# Substitutions in a nanobody against an Asteroideae glutaredoxin domain

The starting design is a nanobody that sits against helices and an adjoining loop of a glutaredoxin domain-containing protein from Asteroideae.

Target: MSNTKIDDSFSDQWQQWAALSFGYQTALRVKNMVFERPVVVFSKSSCILSHTVKSLFNDFGVNPTIYELDEIARGREIEQALSVLGCSTLPTVFIGGELVGGANEIMSLQLKSGLKPMLIRAGALWV

Starting nanobody: QVQLQESGGGLVQAGGSLRLSCAASGNTGGILAMGWYRQAPGKEREFVAAIMNTGYPSYADSVKGRFTISRDNAKNTVYLQMNSLKPEDTAVYYCASNSGDYWGQGTQVTVSS

Here is the predicted structure of the unmutated complex.
């Protein structure tokens, strides 16, 4: 796949995160997970807030990729890595590989009409 | 510390209605969402409905159009209005908040044919 776009600020952020976490392989795994799909949500199966976030995306016609960290291999390592990135609560939402935050941040974006443009930029929604 | 207290469960005939309540008490300022899970005997617990502190609701596909969740912010209480009940809705209904940090003890709903 030919991709010549280099985002220096984004690359620096991921490199810095990987170095700080000591879990370089885990950081790379998370990077791959969040860039493989337009909308990625990290959650746990008992997380009620994740259902409200999923419902909001579904109302846009977007089906987020949800990783239930209590059900996948090495989910604890991923949760720890997310906490180093500044995401200490679940759900943690990425759109277009960019950290957005949790349920409160997603709802705030919706109220400010910022969510739809972000979904379009990420290729989750077409104009 | 948050305590969740469910009420309103019971026995009802198919096609009937029931209204569940969940009152939150304690340090409730951090609650962003409240809602309901249910667990039938021999089955895994499943999501039913939730409502954000903003009033934004969400529902499982199996209950859309039949159940309505609502919130009274002044009372820190959420309500689940369950209409057109089916035997498949028989379960213990648990109130929950946020990321599963707090749970009620559950209330039994039994729908007889």
């Amino acid at each position: 796949m030919s991709n010549t776009k280099i985002d220096d600020s984004f690359s620096d952020q991921w490199q810095q995160w990987a170095a700080l976490s000591f879990g370089y392989q885990t950081a790379l795994r998370v990077k791959n997970m969040v860039f493989e799909r337009p909308v990625v949500v990290f959650s746990k199966s008992s997380c009620i807030l994740s259902h409200t976030v999923k419902s909001l995306f579904n109302d846009f016609g977007v089906n987020p990729t949800i990783y239930e960290l209590d059900e996948i291999a090495r989910g604890r390592e991923i949760e720890q890595a997310l906490s180093v990135l500044g995401c200490s609560t679940l759900p943690t939402v990425f759109i277009g590989g960019e950290l957005v935050g949790g349920a409160n941040e997603i709802m705030s974006l919706q109220l400010k009409s910022g969510l739809k443009p972000m979904l379009i930029r990420a290729g989750a929604l077409w104009v | 510390q948050v305590q969740l207290q469910e009420s309103g469960g019971g026995l009802v005939q198919a096609g009937g209605s029931l209204r569940l309540s969940c009152a939150a008490s304690g340090n409730t300022g951090g609650i962003l969402a409240m809602g309901w899970y249910r667990q039938a005997p021999g089955k895994e617990r499943e999501f039913v409905a939730a409502i954000m502190n903003t009033g934004y609701p969400s529902y499982a596909d199996s209950v859309k159009g039949r159940f309505t969740i609502s919130r009274d912010n002044a009372k820190n209480t959420v309500y689940l209005q369950m209409n057109s009940l089916k035997p498949e809705d028989t379960a213990v209904y648990y109130c929950a908040s946020n990321s599963g940090d707090y749970w009620g003890q559950g209330t039994q709903v039994t729908v007889s044919s």

Numbering is sequential along each chain, with no antibody scheme. The nanobody's CDR1 and CDR3 meet target Leu49, its CDR2 covers target Thr52, Leu56 and Met107, and its framework Tyr37 and Phe47 meet target His51. All structures and binding effects here are predictions from computer models, not measurements.

Substitutions are always in the nanobody, and each variant is built on and compared with the running best, initially the starting design.

## 1. G35W+Y56N+S58N

Q: Gly35 in CDR1 grazes target Ile48. In CDR2, Tyr56 lies against target Leu56 and Met107 and hydrogen-bonds to Asp59, while Ser58 meets target Thr52. Would G35W+Y56N+S58N disrupt binding?

A: Yes, predicted binding suffers, and no reliable pose emerges. Tryptophan may crowd the interface, or asparagine may poorly replace the ring.

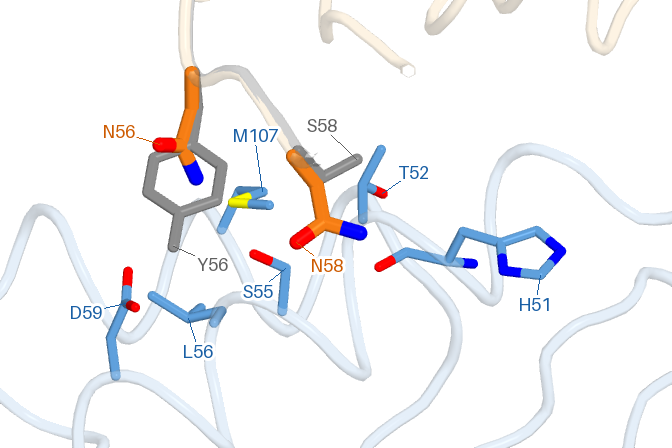
Y56N and S58N laid onto the earlier pose near target Thr52, Leu56 and Asp59, with old side chains gray, new ones orange and target residues blue. The close-ups each come from a single predicted structure, whose polar contacts are dashed; only those that persist from model to model count as bonds in the text.

## 2. G35L+S58A+N98R

Q: Gly35 and Ser58 adjoin target Ile48 and Thr52, and CDR3's Asn98 pairs its backbone with target Ile48 and Leu49. Does G35L+S58A+N98R do anything to binding?

A: Yes, it is predicted to weaken it. The pose is uncertain, but the larger leucine or arginine may obstruct that close approach.

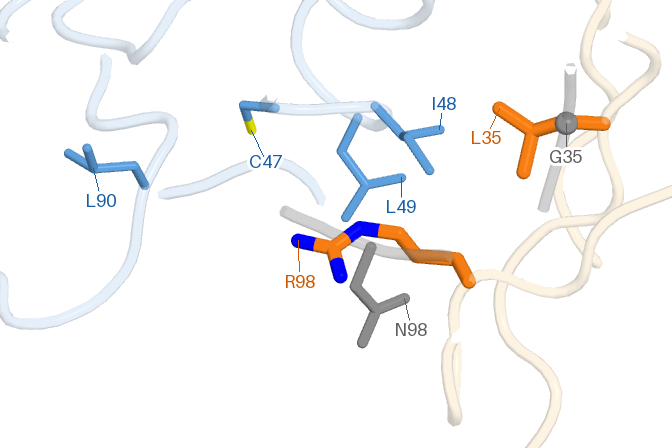
N98R and G35L near target Ile48 and Leu49.

## 3. Y56S

Q: Tyr56 reaches target Leu56, Met107 and Asp59. Will Y56S let the nanobody engage more strongly?

A: No, less strongly in the model, which cannot place it confidently. Serine keeps a hydroxyl but probably lacks the reach and nonpolar surface that tyrosine supplies.

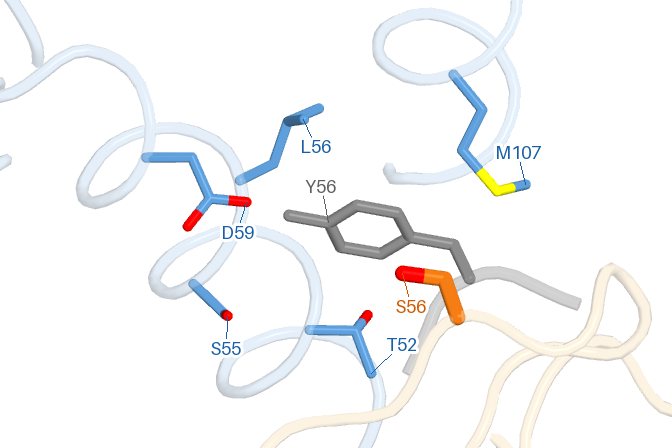
Y56S near target Leu56, Asp59 and Met107.

## 4. G35E+S99L

Q: Gly35 skims target Ile48, and CDR3's Ser99 hydrogen-bonds to the backbone of target Leu90. Is G35E+S99L harmful or helpful to the complex?

A: Harmful, by prediction, with no dependable pose. Glutamate may bury a charge beside a hydrophobic residue, and leucine's side chain cannot hydrogen-bond.

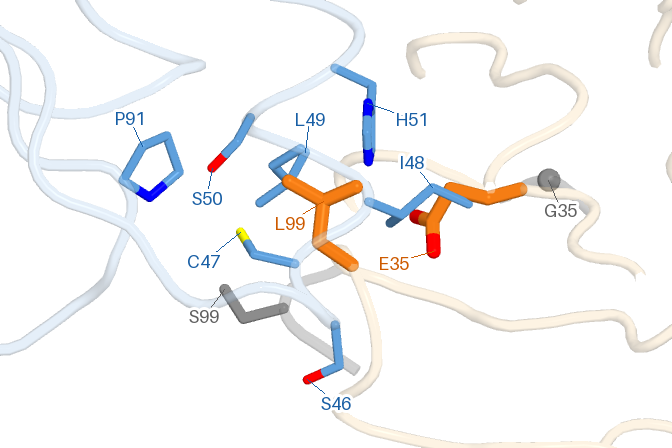
S99L and G35E laid onto the earlier pose near target Cys47, Ile48 and Leu49.

## 5. S97D

Q: Ser97 in CDR3 only brushes target Ile48. What's the likely effect of S97D?

A: Likely a loss in predicted binding, and the pose becomes uncertain. A carboxylate may be costly to strip of water so near isoleucine.

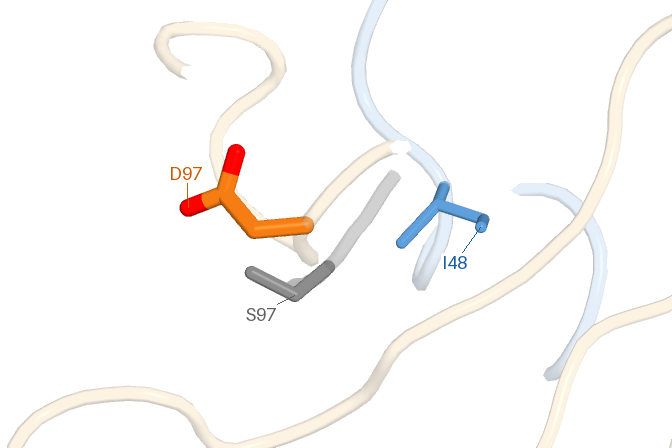
S97D beside target Ile48.

## 6. L32N+A33F+A96W

Q: CDR1's Leu32 and Ala33 rest on target Leu49, Leu32 also meets target Asn104, and CDR3's Ala96 grazes target Ile48. Would L32N+A33F+A96W disrupt binding?

A: Yes, binding is predicted to worsen, without a convincing pose. The rings may not fit, or asparagine may give up useful hydrophobic contact.

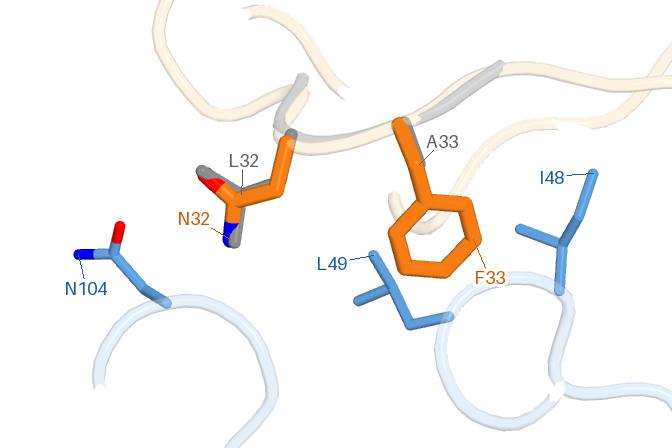
A33F and L32N laid onto the earlier pose near target Ile48, Leu49 and Asn104.

## 7. A33M+Y56W+S99I

Q: Ala33 touches target Leu49, Tyr56 spans target Leu56, Met107 and Asp59, and Ser99 bonds to target Leu90. Does A33M+Y56W+S99I change binding at all?

A: Yes, modelled binding weakens and the placement is unreliable. Added bulk or the missing hydroxyls could be responsible.

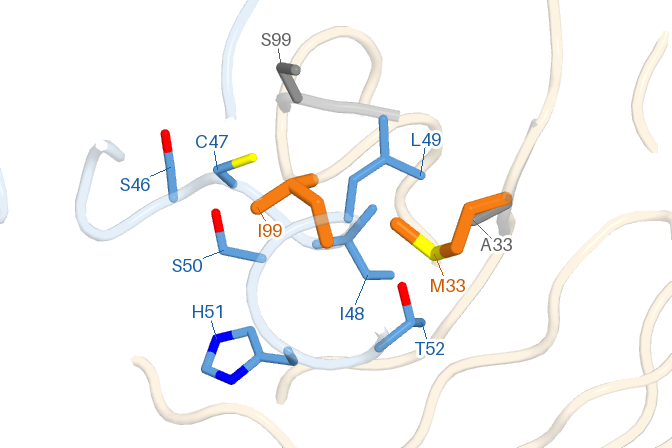
S99I and A33M laid onto the earlier pose near target Cys47, Ile48 and Leu49.

## 8. L32M+A96V+S99D

Q: Leu32 contacts target Leu49 and Asn104, Ala96 skims target Ile48, and Ser99 bonds to target Leu90. Will L32M+A96V+S99D let the nanobody engage more strongly?

A: Yes, more strongly by prediction, making this the running best. Met32 keeps leucine's contacts, Val96 and Ala33 now press against target Ile48, and Asp99 moves to target Cys47. Tyr37 shifts its backbone hydrogen bond from target Ser46 to Ser45. A snugger fit around Ile48 may explain the gain, though no substitution is isolated.

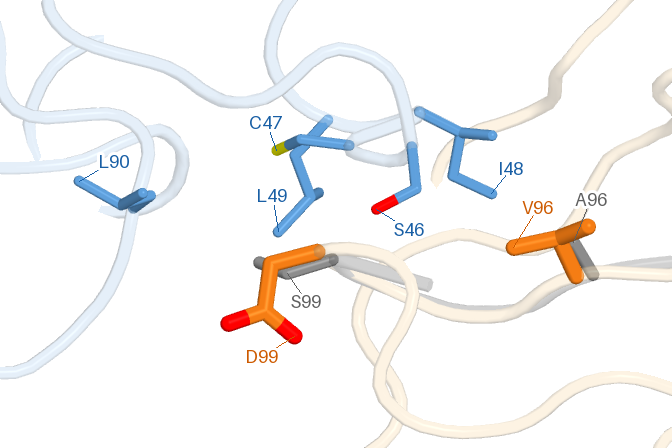
S99D and A96V near target Cys47, Ile48 and Leu90.

## 9. M52F+S58A

Q: CDR2's Met52 lies across target Leu49, Thr52 and Met107, and Ser58 also touches that threonine. Is M52F+S58A harmful or helpful?

A: Helpful in the model, and it becomes the running best. Phe52 keeps methionine's contacts and adds target Ala103, while Ala58 touches target His51 and Thr52. The ring plausibly fills this largely nonpolar patch better.

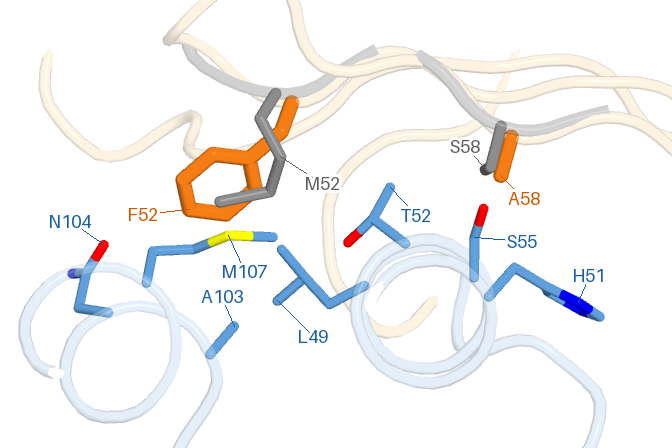
M52F and S58A near target Leu49, His51, Thr52, Ala103 and Met107.

## 10. F52L+Y56N+P57Q

Q: Phe52 covers that patch. Tyr56 now contacts target Ser55 and Leu56, hydrogen-bonding to their backbones and to Asp59, and Pro57 brushes target Ser55. What's the likely effect of F52L+Y56N+P57Q?

A: Likely a large loss in predicted binding, with no trustworthy pose. Removing both rings and a stiffening proline may undermine CDR2's hold.

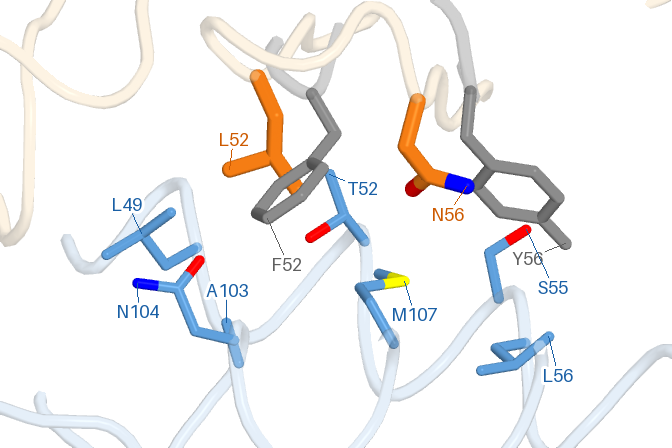
F52L and Y56N near target Thr52, Ser55, Leu56 and Met107.

## 11. N53K+N98D

Q: CDR2's Asn53 has no lasting target contact, while Asn98 touches target Leu49 and pairs backbones with it and Ile48. Would N53K+N98D disrupt binding?

A: No, predicted binding looks undisturbed, and the running best stands. Lys53 hydrogen-bonds to target Asn104. Asp98 keeps asparagine's contacts, probably because it is similar in shape and the bonds use its backbone.

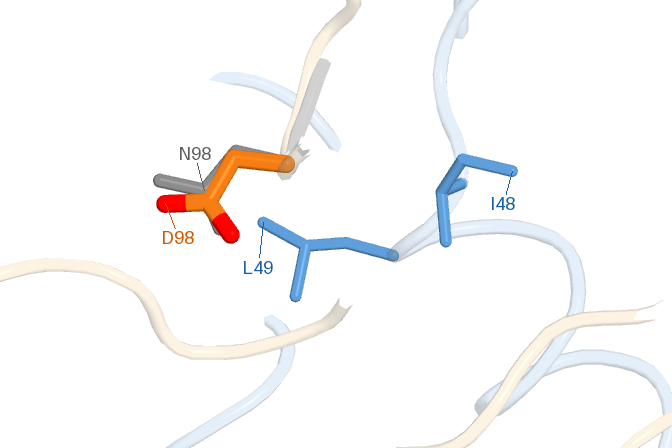
N98D beside target Ile48 and Leu49.

## 12. F52I+S97W+G100W

Q: Phe52 reaches from target Leu49 to Met107, Ser97 grazes target Ile48, and CDR3's Gly100 pairs backbones with target Ser46. Does F52I+S97W+G100W do anything to binding?

A: Yes, it greatly weakens predicted binding and leaves the pose unresolved. Isoleucine may underfill the patch, or the tryptophans may distort CDR3.

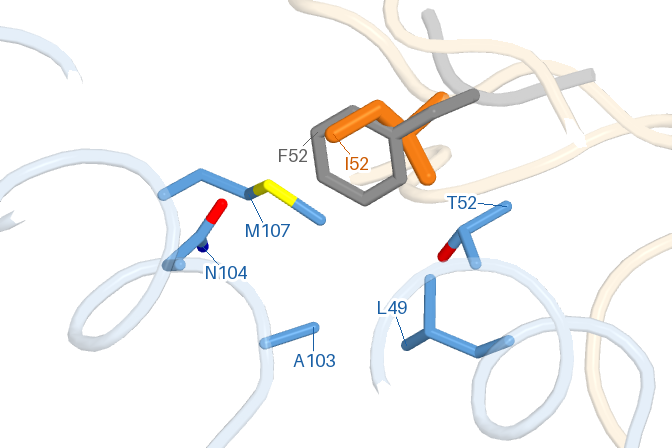
F52I near target Leu49, Thr52, Ala103 and Met107.

## 13. F52L+Y56F+G100T

Q: Phe52 covers the patch by target Ala103, Tyr56 bonds to target Ser55, Leu56 and Asp59, and Gly100 bonds to target Ser46. Will F52L+Y56F+G100T let the nanobody engage more strongly?

A: No, far less strongly in the model. Leu52 loses target Leu49 and Ala103, and Phe56 still touches target Ser55 and Leu56 but forms no hydrogen bonds. Thr100 loses steady contact, and the backbone bonds from Asn98 and Asp99 to target Ile48, Leu49 and Ser46 disappear. Both CDR2 and CDR3 seem to loosen.

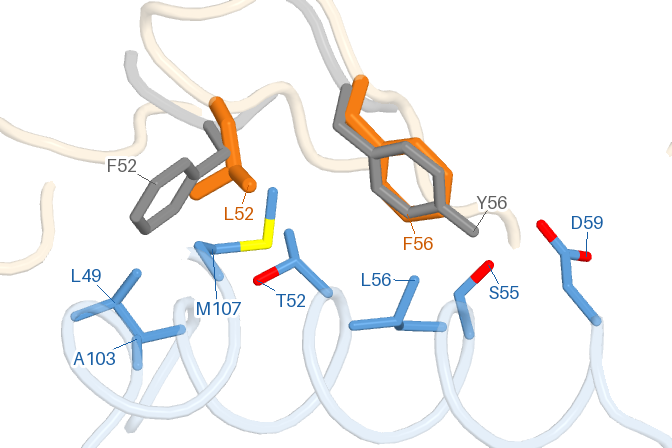
Y56F and F52L near target Leu49, Thr52, Leu56, Asp59 and Met107.

## 14. M32K+A58Q+N98S

Q: Met32 meets target Leu49 and Asn104, Ala58 meets target His51 and Thr52, and Asn98 lies along target Ile48 and Leu49. Is M32K+A58Q+N98S harmful or helpful?

A: Very harmful, by prediction, with no credible pose. Lysine may put charge against Leu49, glutamine may be too long, or serine may support CDR3 less well.

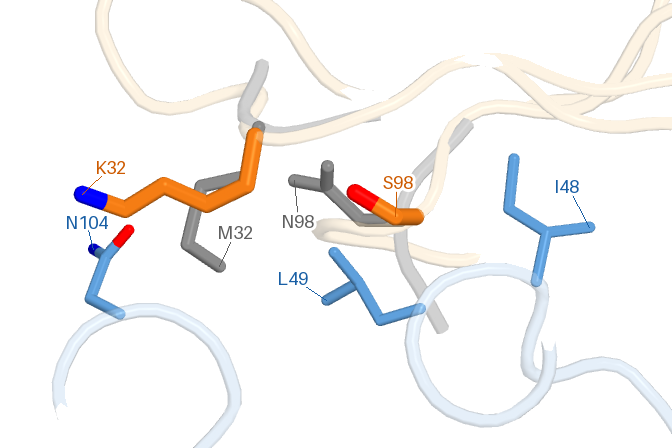
N98S and M32K laid onto the earlier pose near target Ile48, Leu49 and Asn104.

## 15. G29K+N53K+S97Y

Q: Neither CDR1's Gly29 nor Asn53 holds a steady target contact, and Ser97 skims target Ile48. What's the likely effect of G29K+N53K+S97Y?

A: Likely a gain in predicted binding, and this becomes the running best. Lys53 bonds to target Asn104, Lys29 stays free, and Tyr97 still only skims Ile48. Asp99 trades packing against target Cys47 for a backbone bond to it. Tyr37 gains a bond to target Ser46 but loses one to His51, and Gly100 releases target Ser46. These contacts don't clearly explain the gain, since the Lys53 bond also appears in neutral variant 11.

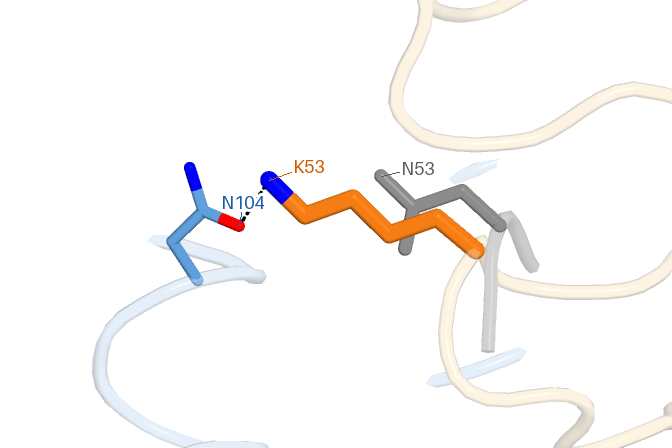
N53K beside target Asn104.

## 16. D99H

Q: Asp99 hydrogen-bonds through its backbone to target Ser46 and Cys47. Would D99H disrupt binding?

A: No, modelled binding is about the same, so Asp99 stays. His99 keeps the Ser46 bond and exchanges target Cys47 for contact with Leu49 and a bond to Leu90's backbone, apparently an even trade.

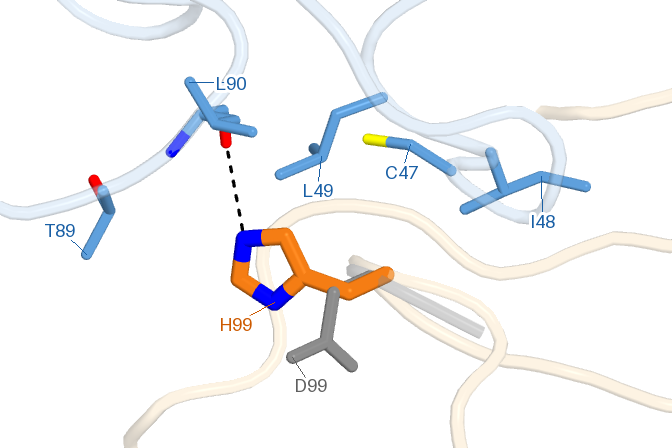
D99H near target Cys47, Leu49 and Leu90.

## 17. A58S

Q: Ala58 rests against target His51 and Thr52. Does A58S do anything to binding?

A: Yes, it strengthens predicted binding and is kept. The restored serine hydrogen-bonds to target Ser55 and the backbone of His51. Tyr37 regains its bond to target His51, and Tyr56 adds contact with target Thr52 and Met107. A small hydroxyl seems to suit this polar spot, which suggests that variant 9 owes its gain to Phe52.

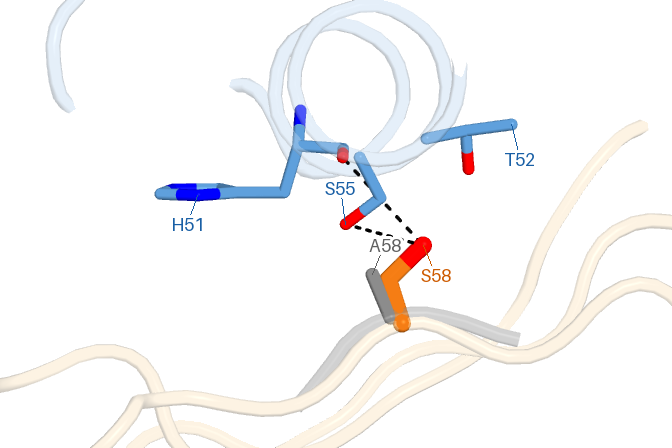
A58S near target His51, Thr52 and Ser55.

## The overall best

Variant 17 is the overall best, with a confidently modelled interface and far better predicted binding than the start. It carries G29K+L32M+M52F+N53K+A96V+S97Y+S99D.

Final nanobody: QVQLQESGGGLVQAGGSLRLSCAASGNTKGIMAMGWYRQAPGKEREFVAAIFKTGYPSYADSVKGRFTISRDNAKNTVYLQMNSLKPEDTAVYYCVYNDGDYWGQGTQVTVSS

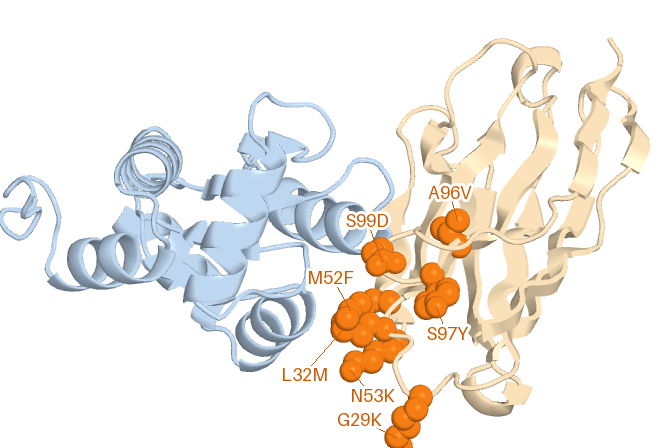
The final complex, with the target pale blue, the nanobody pale orange and side chains that differ from the start as orange spheres.

## What this target wants

The predictions favor close nonpolar contact around target Ile48 and Leu49, supplied by nanobody Met32, Ala33, Ala50 and Val96. In CDR2, they favor phenylalanine at 52 over the patch by target Ala103 and Met107, tyrosine at 56 to both pack and hydrogen-bond, and serine at 58.

Framework Tyr37 and Phe47 hold target His51. CDR3 contributes backbone bonds, accepting asparagine or aspartate at 98 and aspartate or histidine at 99. In the final model, nanobody Lys53 bonds to target Asn104, and nanobody Asp101 forms a salt bridge with target Lys44.

The clearest things to avoid are serine at 56 and aspartate at 97, each unfavorable alone. Replacing Gly35 or Gly100, enlarging Ala33, or putting a polar residue at 32 or a branched aliphatic one at 52 also accompanies predicted losses, though only in combination with other substitutions.